Designing a minibinder for a Knr4/Smi1-like protein

The target is a Knr4/Smi1-like domain-containing protein from Alphaproteobacteria.

Target sequence: MRNLAELNLNDRGKVVERAPPSPEVTSAFEREFKVSLPSEYLGLLMYSNGGHPELDSIAPMGRTDIAKRSVDHFFYLNEDREGPASLWAATKAWRSILSEKQIPIAADGGGNAFVLDMAATPPRVLACIHDEGFALVEMAPSFGEFIDHLEIDPDMI

Starting binder: GRRVSADDLIDFLLWLILQARRGPLNEALVDALLDADRRTEGQSARDRFEALRRVARSYQDDESGSFAQRVLNLIDEVEALDRERRR

A model of the two together, with the target as the first chain:
Amino acid sequence: MRNLAELNLNDRGKVVERAPPSPEVTSAFEREFKVSLPSEYLGLLMYSNGGHPELDSIAPMGRTDIAKRSVDHFFYLNEDREGPASLWAATKAWRSILSEKQIPIAADGGGNAFVLDMAATPPRVLACIHDEGFALVEMAPSFGEFIDHLEIDPDMI
Amino acid sequence: GRRVSADDLIDFLLWLILQARRGPLNEALVDALLDADRRTEGQSARDRFEALRRVARSYQDDESGSFAQRVLNLIDEVEALDRERRR
């Protein structure tokens, strides 16, 4: 997985001040939702617990013939179960749409989610697209690949 | 997994709307939608979706008109999902 400093994760342009998730809160989350979060994803949360990546644009599976999607923010994991960017709150909200092996890990700001799919080995990243009937689009074959392919959208320069 | 009710889908819809306001702030419409949800607690799914639509339509000519249209589209998508799940 790339150097995470390259992402320049921030809270609305400011330093992310949230502490990394404790082992206790991580275990509680995994127990509640009956999942085992991959080490690369936990590594992101340990580096920066949520936030907006300045490298935010990714093409599904690297395909240049499909529209890129953007990450607005990664959800944070701590004791806050109710905040709008809380991983707890997002997971609870998306349970009516996603399978039990699927955890929403980031929002795109438009009502869609990036989803960690733990039914796959290794876990993969999907996007769930609300205005296409909540269709699932494969974004990357692993969380590490998802992070490695985040870029600045050249059309935004 | 757990059986999903229409009320669960309405809660999800409201959460999506709250996430969308992390962009341009649309507080008046959001507050009105939350109020309509509270006022319709215990009513049928059809009546609850219609109440939310009525609120969003009332903001179509407001400064938040484009957000109101996105809310209407979300309501339609979630109601369609509710209909597909019913038996």

Every structure and every change in binding described here is a computed prediction, not a measurement.

What happens if we mutate glutamate 77 to serine in the binder's fourth helix? The design is predicted to bind far better. Glutamate lies against the target's His130 and Asp131, whereas serine hydrogen-bonds to both the backbone and side chain of His130 and touches Phe134. A small hydroxyl probably suits this spot better than a negative charge beside an aspartate. This design becomes the reference, against which we compare the next mutations.

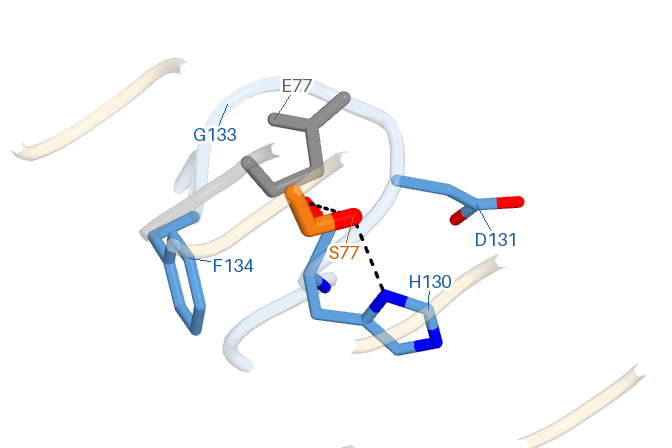
Glutamate 77 to serine near target His130, Asp131 and Phe134, with the old side chain gray, the new one orange and the target's residues blue. The close-ups each come from a single predicted structure, whose polar contacts are dashed; a bond that most other predictions lack is treated as absent in the text.

How about leucine 9 to lysine in the first helix, with leucine 81 to methionine in the fourth? The pair is predicted to be deleterious, so we keep the reference. Lysine gives up a faint contact with target Ser96 and Ile97. Methionine retains target Phe134 and adds Ile97, but binder Val78 loses touch with Phe134. Either mutation could be responsible.

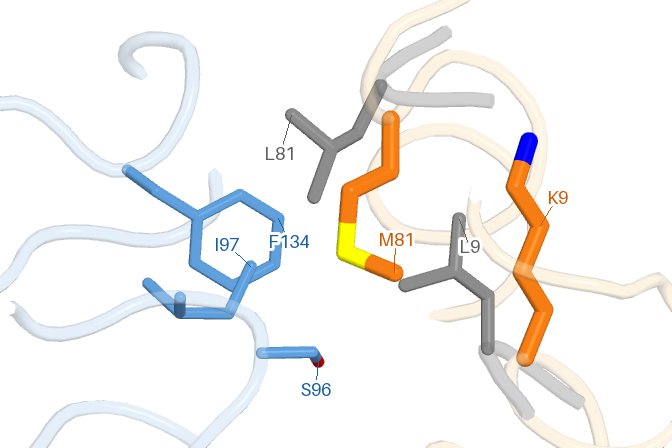
Leucine 9 to lysine and leucine 81 to methionine, with target Ser96, Ile97 and Phe134.

What do asparagine 73 to aspartate and valine 78 to isoleucine do in the fourth helix? Together they are predicted to be neutral, and neither is kept. Residue 73 still only grazes target His130, and residue 78 still rests against Phe134, so the added charge and bulk find no new partner.

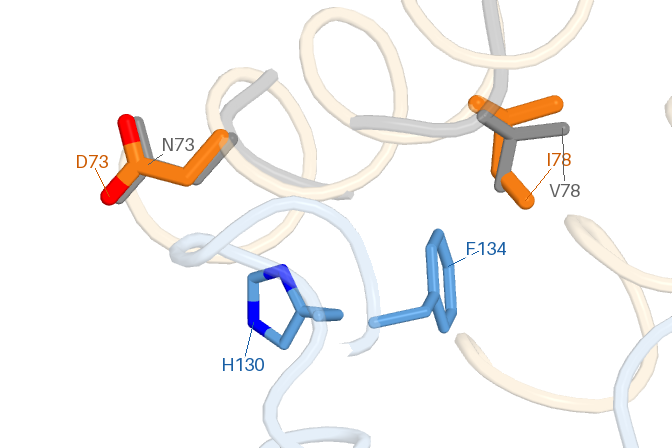
Asparagine 73 to aspartate and valine 78 to isoleucine, with target His130 and Phe134.

Suppose we change leucine 16 to methionine in the first helix: what follows? This step is expected to reduce affinity, and leucine stays. Both side chains meet target Gly111, but methionine trades Trp94 for His130 and Phe134. The compact leucine may fit against the tryptophan more snugly than a flexible chain fits its new neighbors.

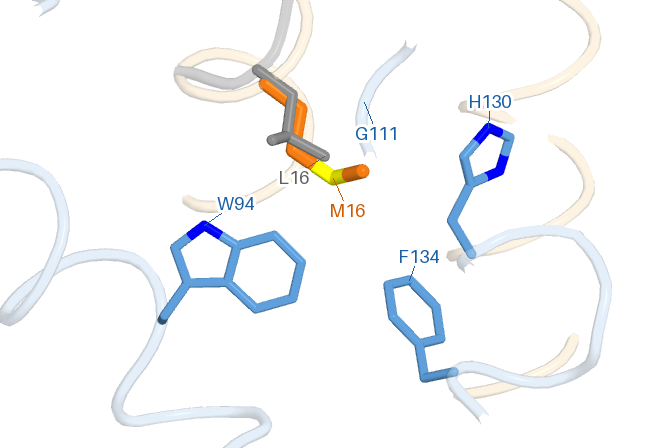
Leucine 16 to methionine, with target Trp94, Gly111, His130 and Phe134.

And leucine 81 to asparagine, on its own? That is predicted to be severely damaging, and we discard it. Asparagine still touches target Phe134, and binder Arg85 even gains a hydrogen bond to the backbone of target Ser96. A polar amide is probably a poor substitute for a hydrophobic side chain against that ring.

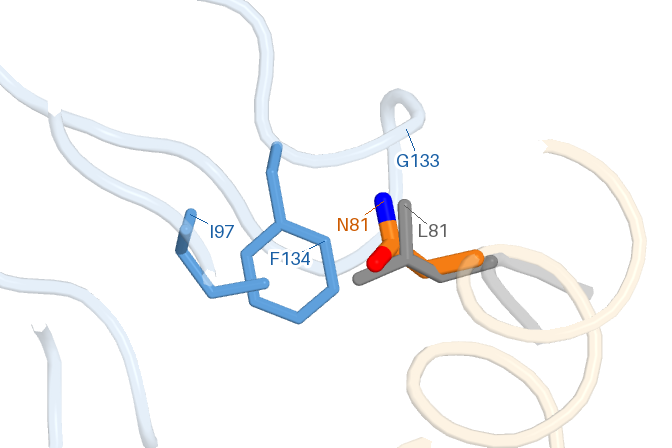
Leucine 81 to asparagine, with target Ile97, Gly133 and Phe134.

What of arginine 22 to tryptophan, in a binder loop? The mutant is predicted to bind much worse, so arginine remains. It forms a salt bridge with target Asp72, although it also sits near the like charge of target Arg12. Tryptophan instead leans on Gly110 and hydrogen-bonds to the backbone of Gly109, which apparently cannot make up for the lost charge pair.

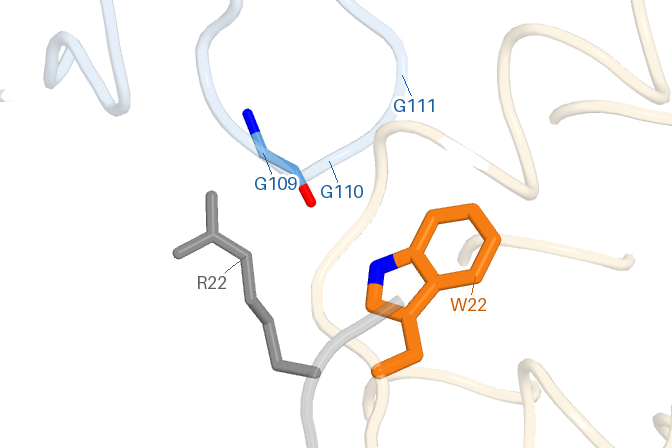
Arginine 22 to tryptophan near target Gly109, Gly110 and Gly111, with the old binder laid onto the new pose.

Where do tryptophan 15 to isoleucine, in the first helix, and serine 77 to tyrosine take us? They are expected to reduce affinity sharply and are dropped. In the reference, tryptophan spans target Phe75, Ala89, Ala90, Ala93 and Trp94, while serine bonds to His130. The mutant cannot be placed reliably on the target, so its contacts tell us nothing. Tyrosine may be too large for serine's niche, but this step does not isolate it.

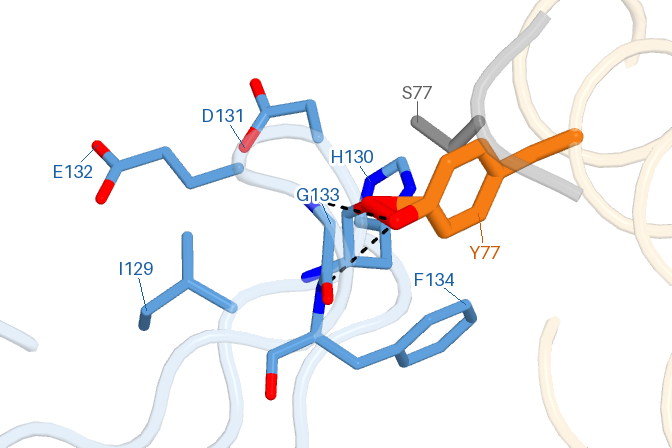
Serine 77 to tyrosine, with target His130, Asp131 and Phe134.

What if we mutate phenylalanine 12 to glycine in the first helix? This is predicted to be strongly deleterious, and the reference stands. The ring lies against target Ala93, Trp94, Ile97 and Phe134, whereas glycine scarcely reaches Ala93. Binder Trp15 also loses target Trp94, and binder Leu16 loses Gly111. Removing the side chain probably leaves a hydrophobic hollow unfilled, and glycine may loosen the helix.

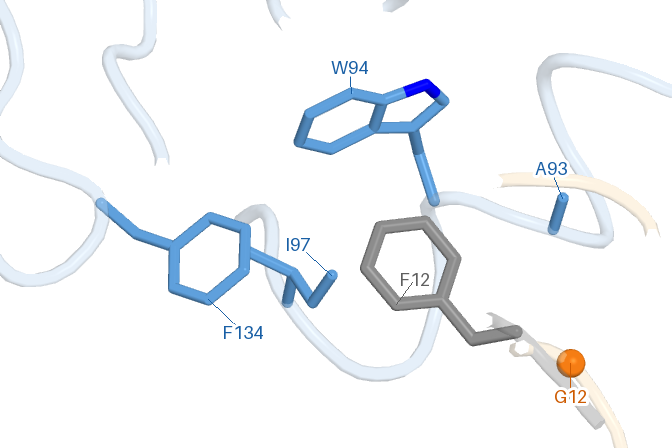
Phenylalanine 12 to glycine, with target Ala93, Trp94, Ile97 and Phe134.

How does the binder take leucine 9 to phenylalanine with phenylalanine 12 to isoleucine? It is predicted to bind far worse, and we keep neither. The new ring at 9 finds no lasting partner, and isoleucine merely brushes target Ala93, Ser96 and Ile97. Branching next to the backbone may leave isoleucine badly shaped for this patch, though both mutations could contribute.

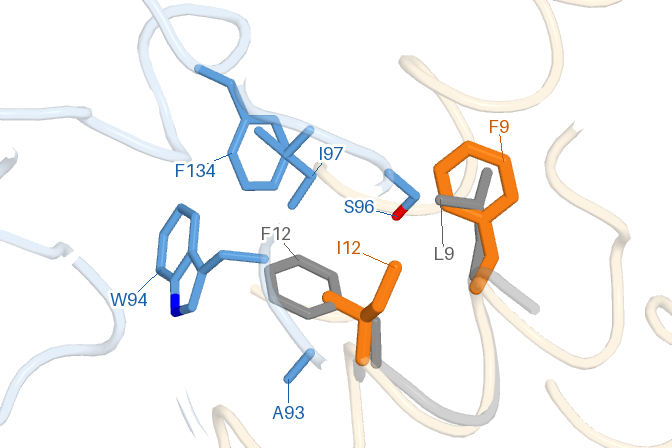
Leucine 9 to phenylalanine and phenylalanine 12 to isoleucine, with target Ala93, Trp94, Ser96, Ile97 and Phe134.

What about aspartate 31 to glutamate in the second helix? It is predicted to be tolerated, with no real gain, and is not carried forward. Neither residue makes a persistent contact with the target, and the charge is the same.

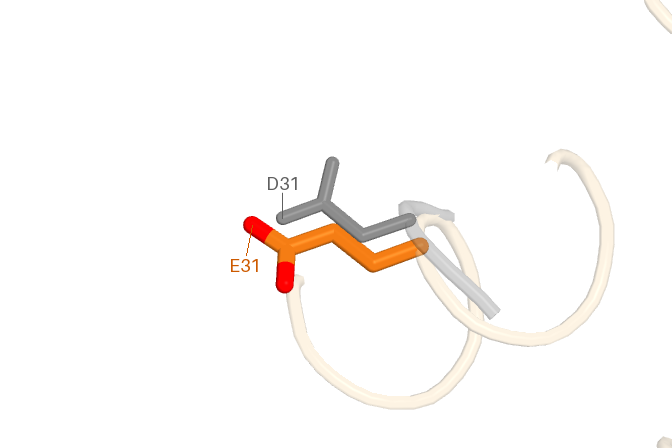
Aspartate 31 to glutamate, with no target residue close enough to be drawn.

What comes of phenylalanine 12 to tyrosine, with leucine 74 to alanine in the fourth helix? The combination is predicted to be highly damaging and is set aside. No trustworthy binding arrangement emerges, so we can only infer why. Tyrosine would bring a hydroxyl into the hydrophobic patch around target Trp94, and alanine could forfeit leucine's contact with target His130.

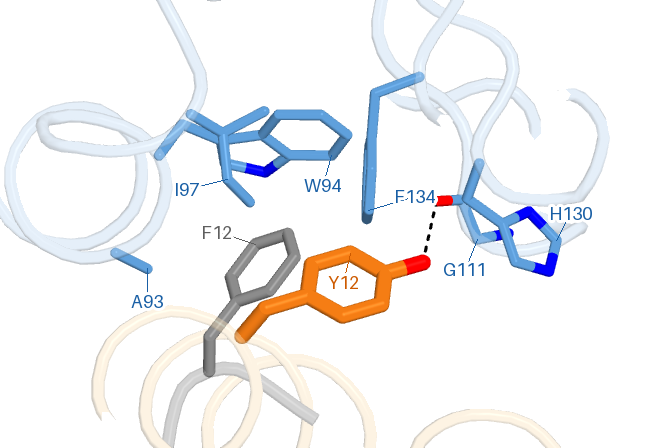
Phenylalanine 12 to tyrosine, with target Ala93, Trp94, Ile97 and Phe134.

And phenylalanine 12 to leucine with tryptophan 15 to leucine? This step is predicted to be beneficial and gives us a new reference. Leu12 keeps target Ala93, Trp94 and Ile97 but releases Phe134. Leu15 keeps Ala90 and Ala93, gives up Phe75, Ala89 and Trp94, and reaches Pro84. Meanwhile, binder Leu18 meets target Pro84, and binder Gln19 meets Phe75. The smaller pair may let the helix settle more closely along its length, though we cannot credit either leucine alone.

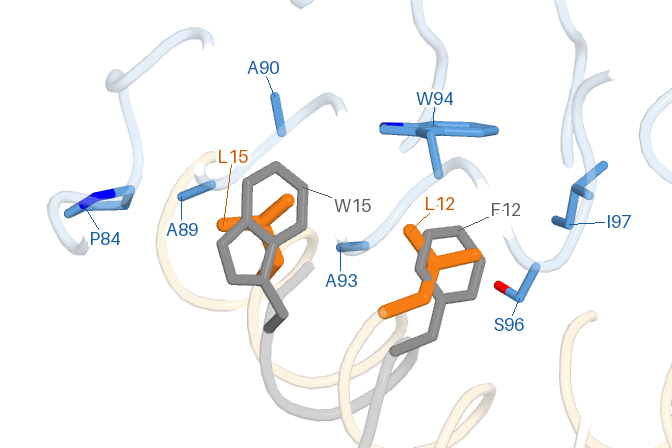
Phenylalanine 12 to leucine and tryptophan 15 to leucine, with target Pro84, Ala90, Ala93, Trp94 and Ile97.

What does alanine 20 to serine do in the first helix? It is predicted to be neutral, so alanine stays. A glancing contact with target Gly109 becomes a hydrogen bond to its backbone. That bond may only repay the cost of taking the hydroxyl out of water.

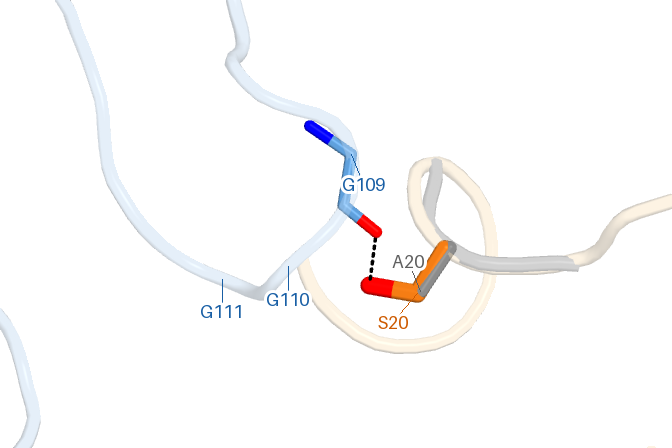
Alanine 20 to serine, with target Gly109, Gly110 and Gly111.

How do arginine 70 to leucine and leucine 81 to tyrosine fare in the fourth helix? They are expected to enhance affinity, and both enter the reference. Arginine only skims target Gly109 and Gly110, whereas leucine settles against Gly110. Tyrosine meets target Ile97 and Phe134, as leucine does in the preceding reference, but offers a broad ring. Binder Leu9 now nestles against target Ser96 and Ile97, and binder Asp8 gains a backbone hydrogen bond with Ser96. Closer nonpolar packing plausibly explains the gain, but each mutation's share is unknown.

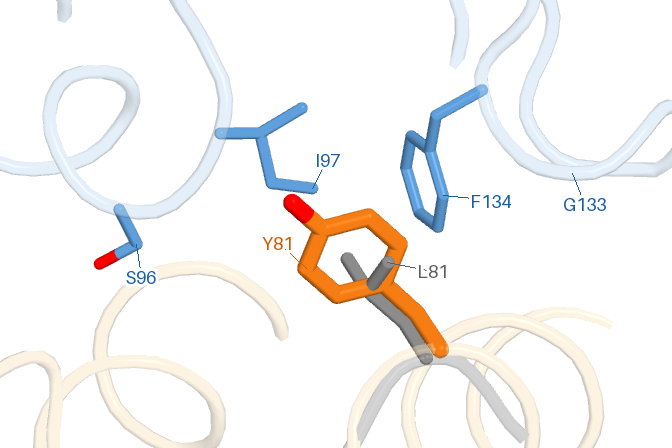
Leucine 81 to tyrosine, with target Ser96, Ile97 and Phe134.

What if alanine 20 to serine comes with leucine 74 to isoleucine? The design is predicted to bind about as well as the reference, which we retain. Serine bonds to the backbone of target Gly109 and Gly111, and isoleucine adds Gly111 to its contact with His130. Binder Gln19 gains target Ala107, but binder Asp8 loses its bond to Ser96, so gains and losses may cancel.

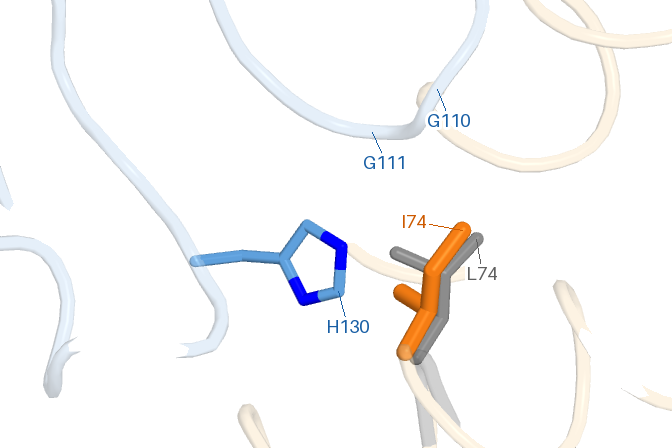
Leucine 74 to isoleucine, with target Gly110, Gly111 and His130.

And if alanine 20 to serine comes with glutamate 41 to alanine, in a binder loop? These mutations are predicted to be neutral and are not adopted. Serine again bonds to the backbone of target Gly109 and Gly111, and binder Gln19 again reaches Ala107, while residue 41 has no stable partner on the target in either form. The added contacts do not explain the unchanged outcome.

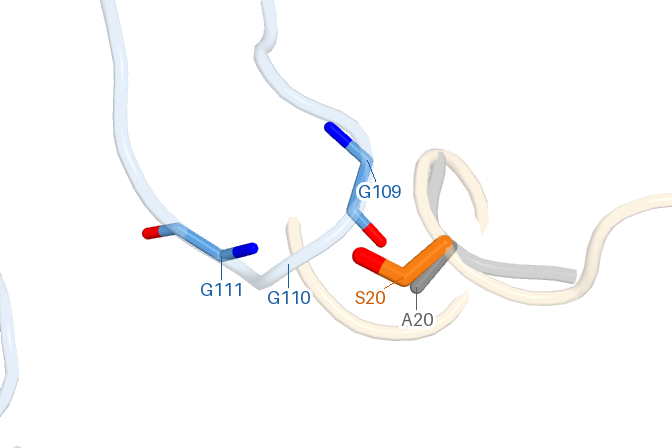
Alanine 20 to serine, with target Gly109, Gly110 and Gly111.

The best design overall carries phenylalanine 12 to leucine, tryptophan 15 to leucine, arginine 70 to leucine, glutamate 77 to serine and leucine 81 to tyrosine. It is predicted to bind far better than the starting binder, and its interface is modelled with confidence.

Final binder: GRRVSADDLIDLLLLLILQARRGPLNEALVDALLDADRRTEGQSARDRFEALRRVARSYQDDESGSFAQLVLNLIDSVEAYDRERRR

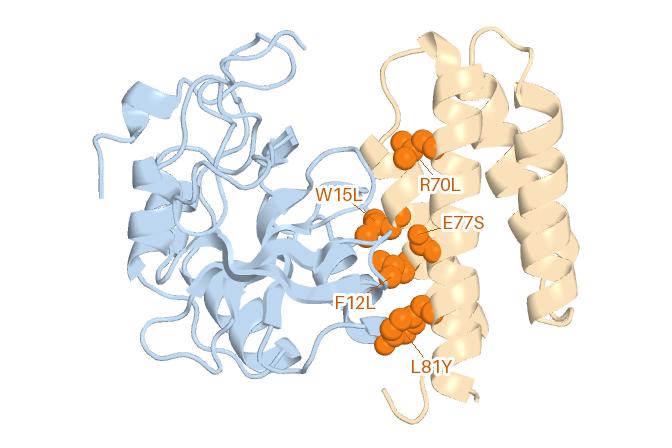
The whole final complex, with the target pale blue, the binder pale orange and the side chains that differ from the start as orange spheres.

So what does this target want from a binder? In the first helix, the predictions favor leucines at 12, 15 and 16, covering the target's Pro84, Ala89, Ala90, Ala93, Trp94 and Ile97, with binder Leu9, Leu18 and Gln19 extending the contact. In the fourth helix they favor a small hydrogen-bonding serine at 77 against target His130, flanked by nonpolar residues at 74 and 78. They also favor, as a pair, leucine at 70 against target Gly110 and tyrosine at 81 against Ile97 and Phe134. Arginine at 22 is worth keeping, probably for its attraction to target Asp72.

The predictions argue against glycine at 12, methionine at 16, tryptophan at 22, glutamate at 77 and asparagine at 81. Isoleucine or tyrosine at 12, isoleucine at 15, tyrosine at 77 and replacements for Leu9 are suspect too, though each appears only alongside another mutation. Extra hydrogen bonds from position 20 to the target's glycine loop bring no predicted gain.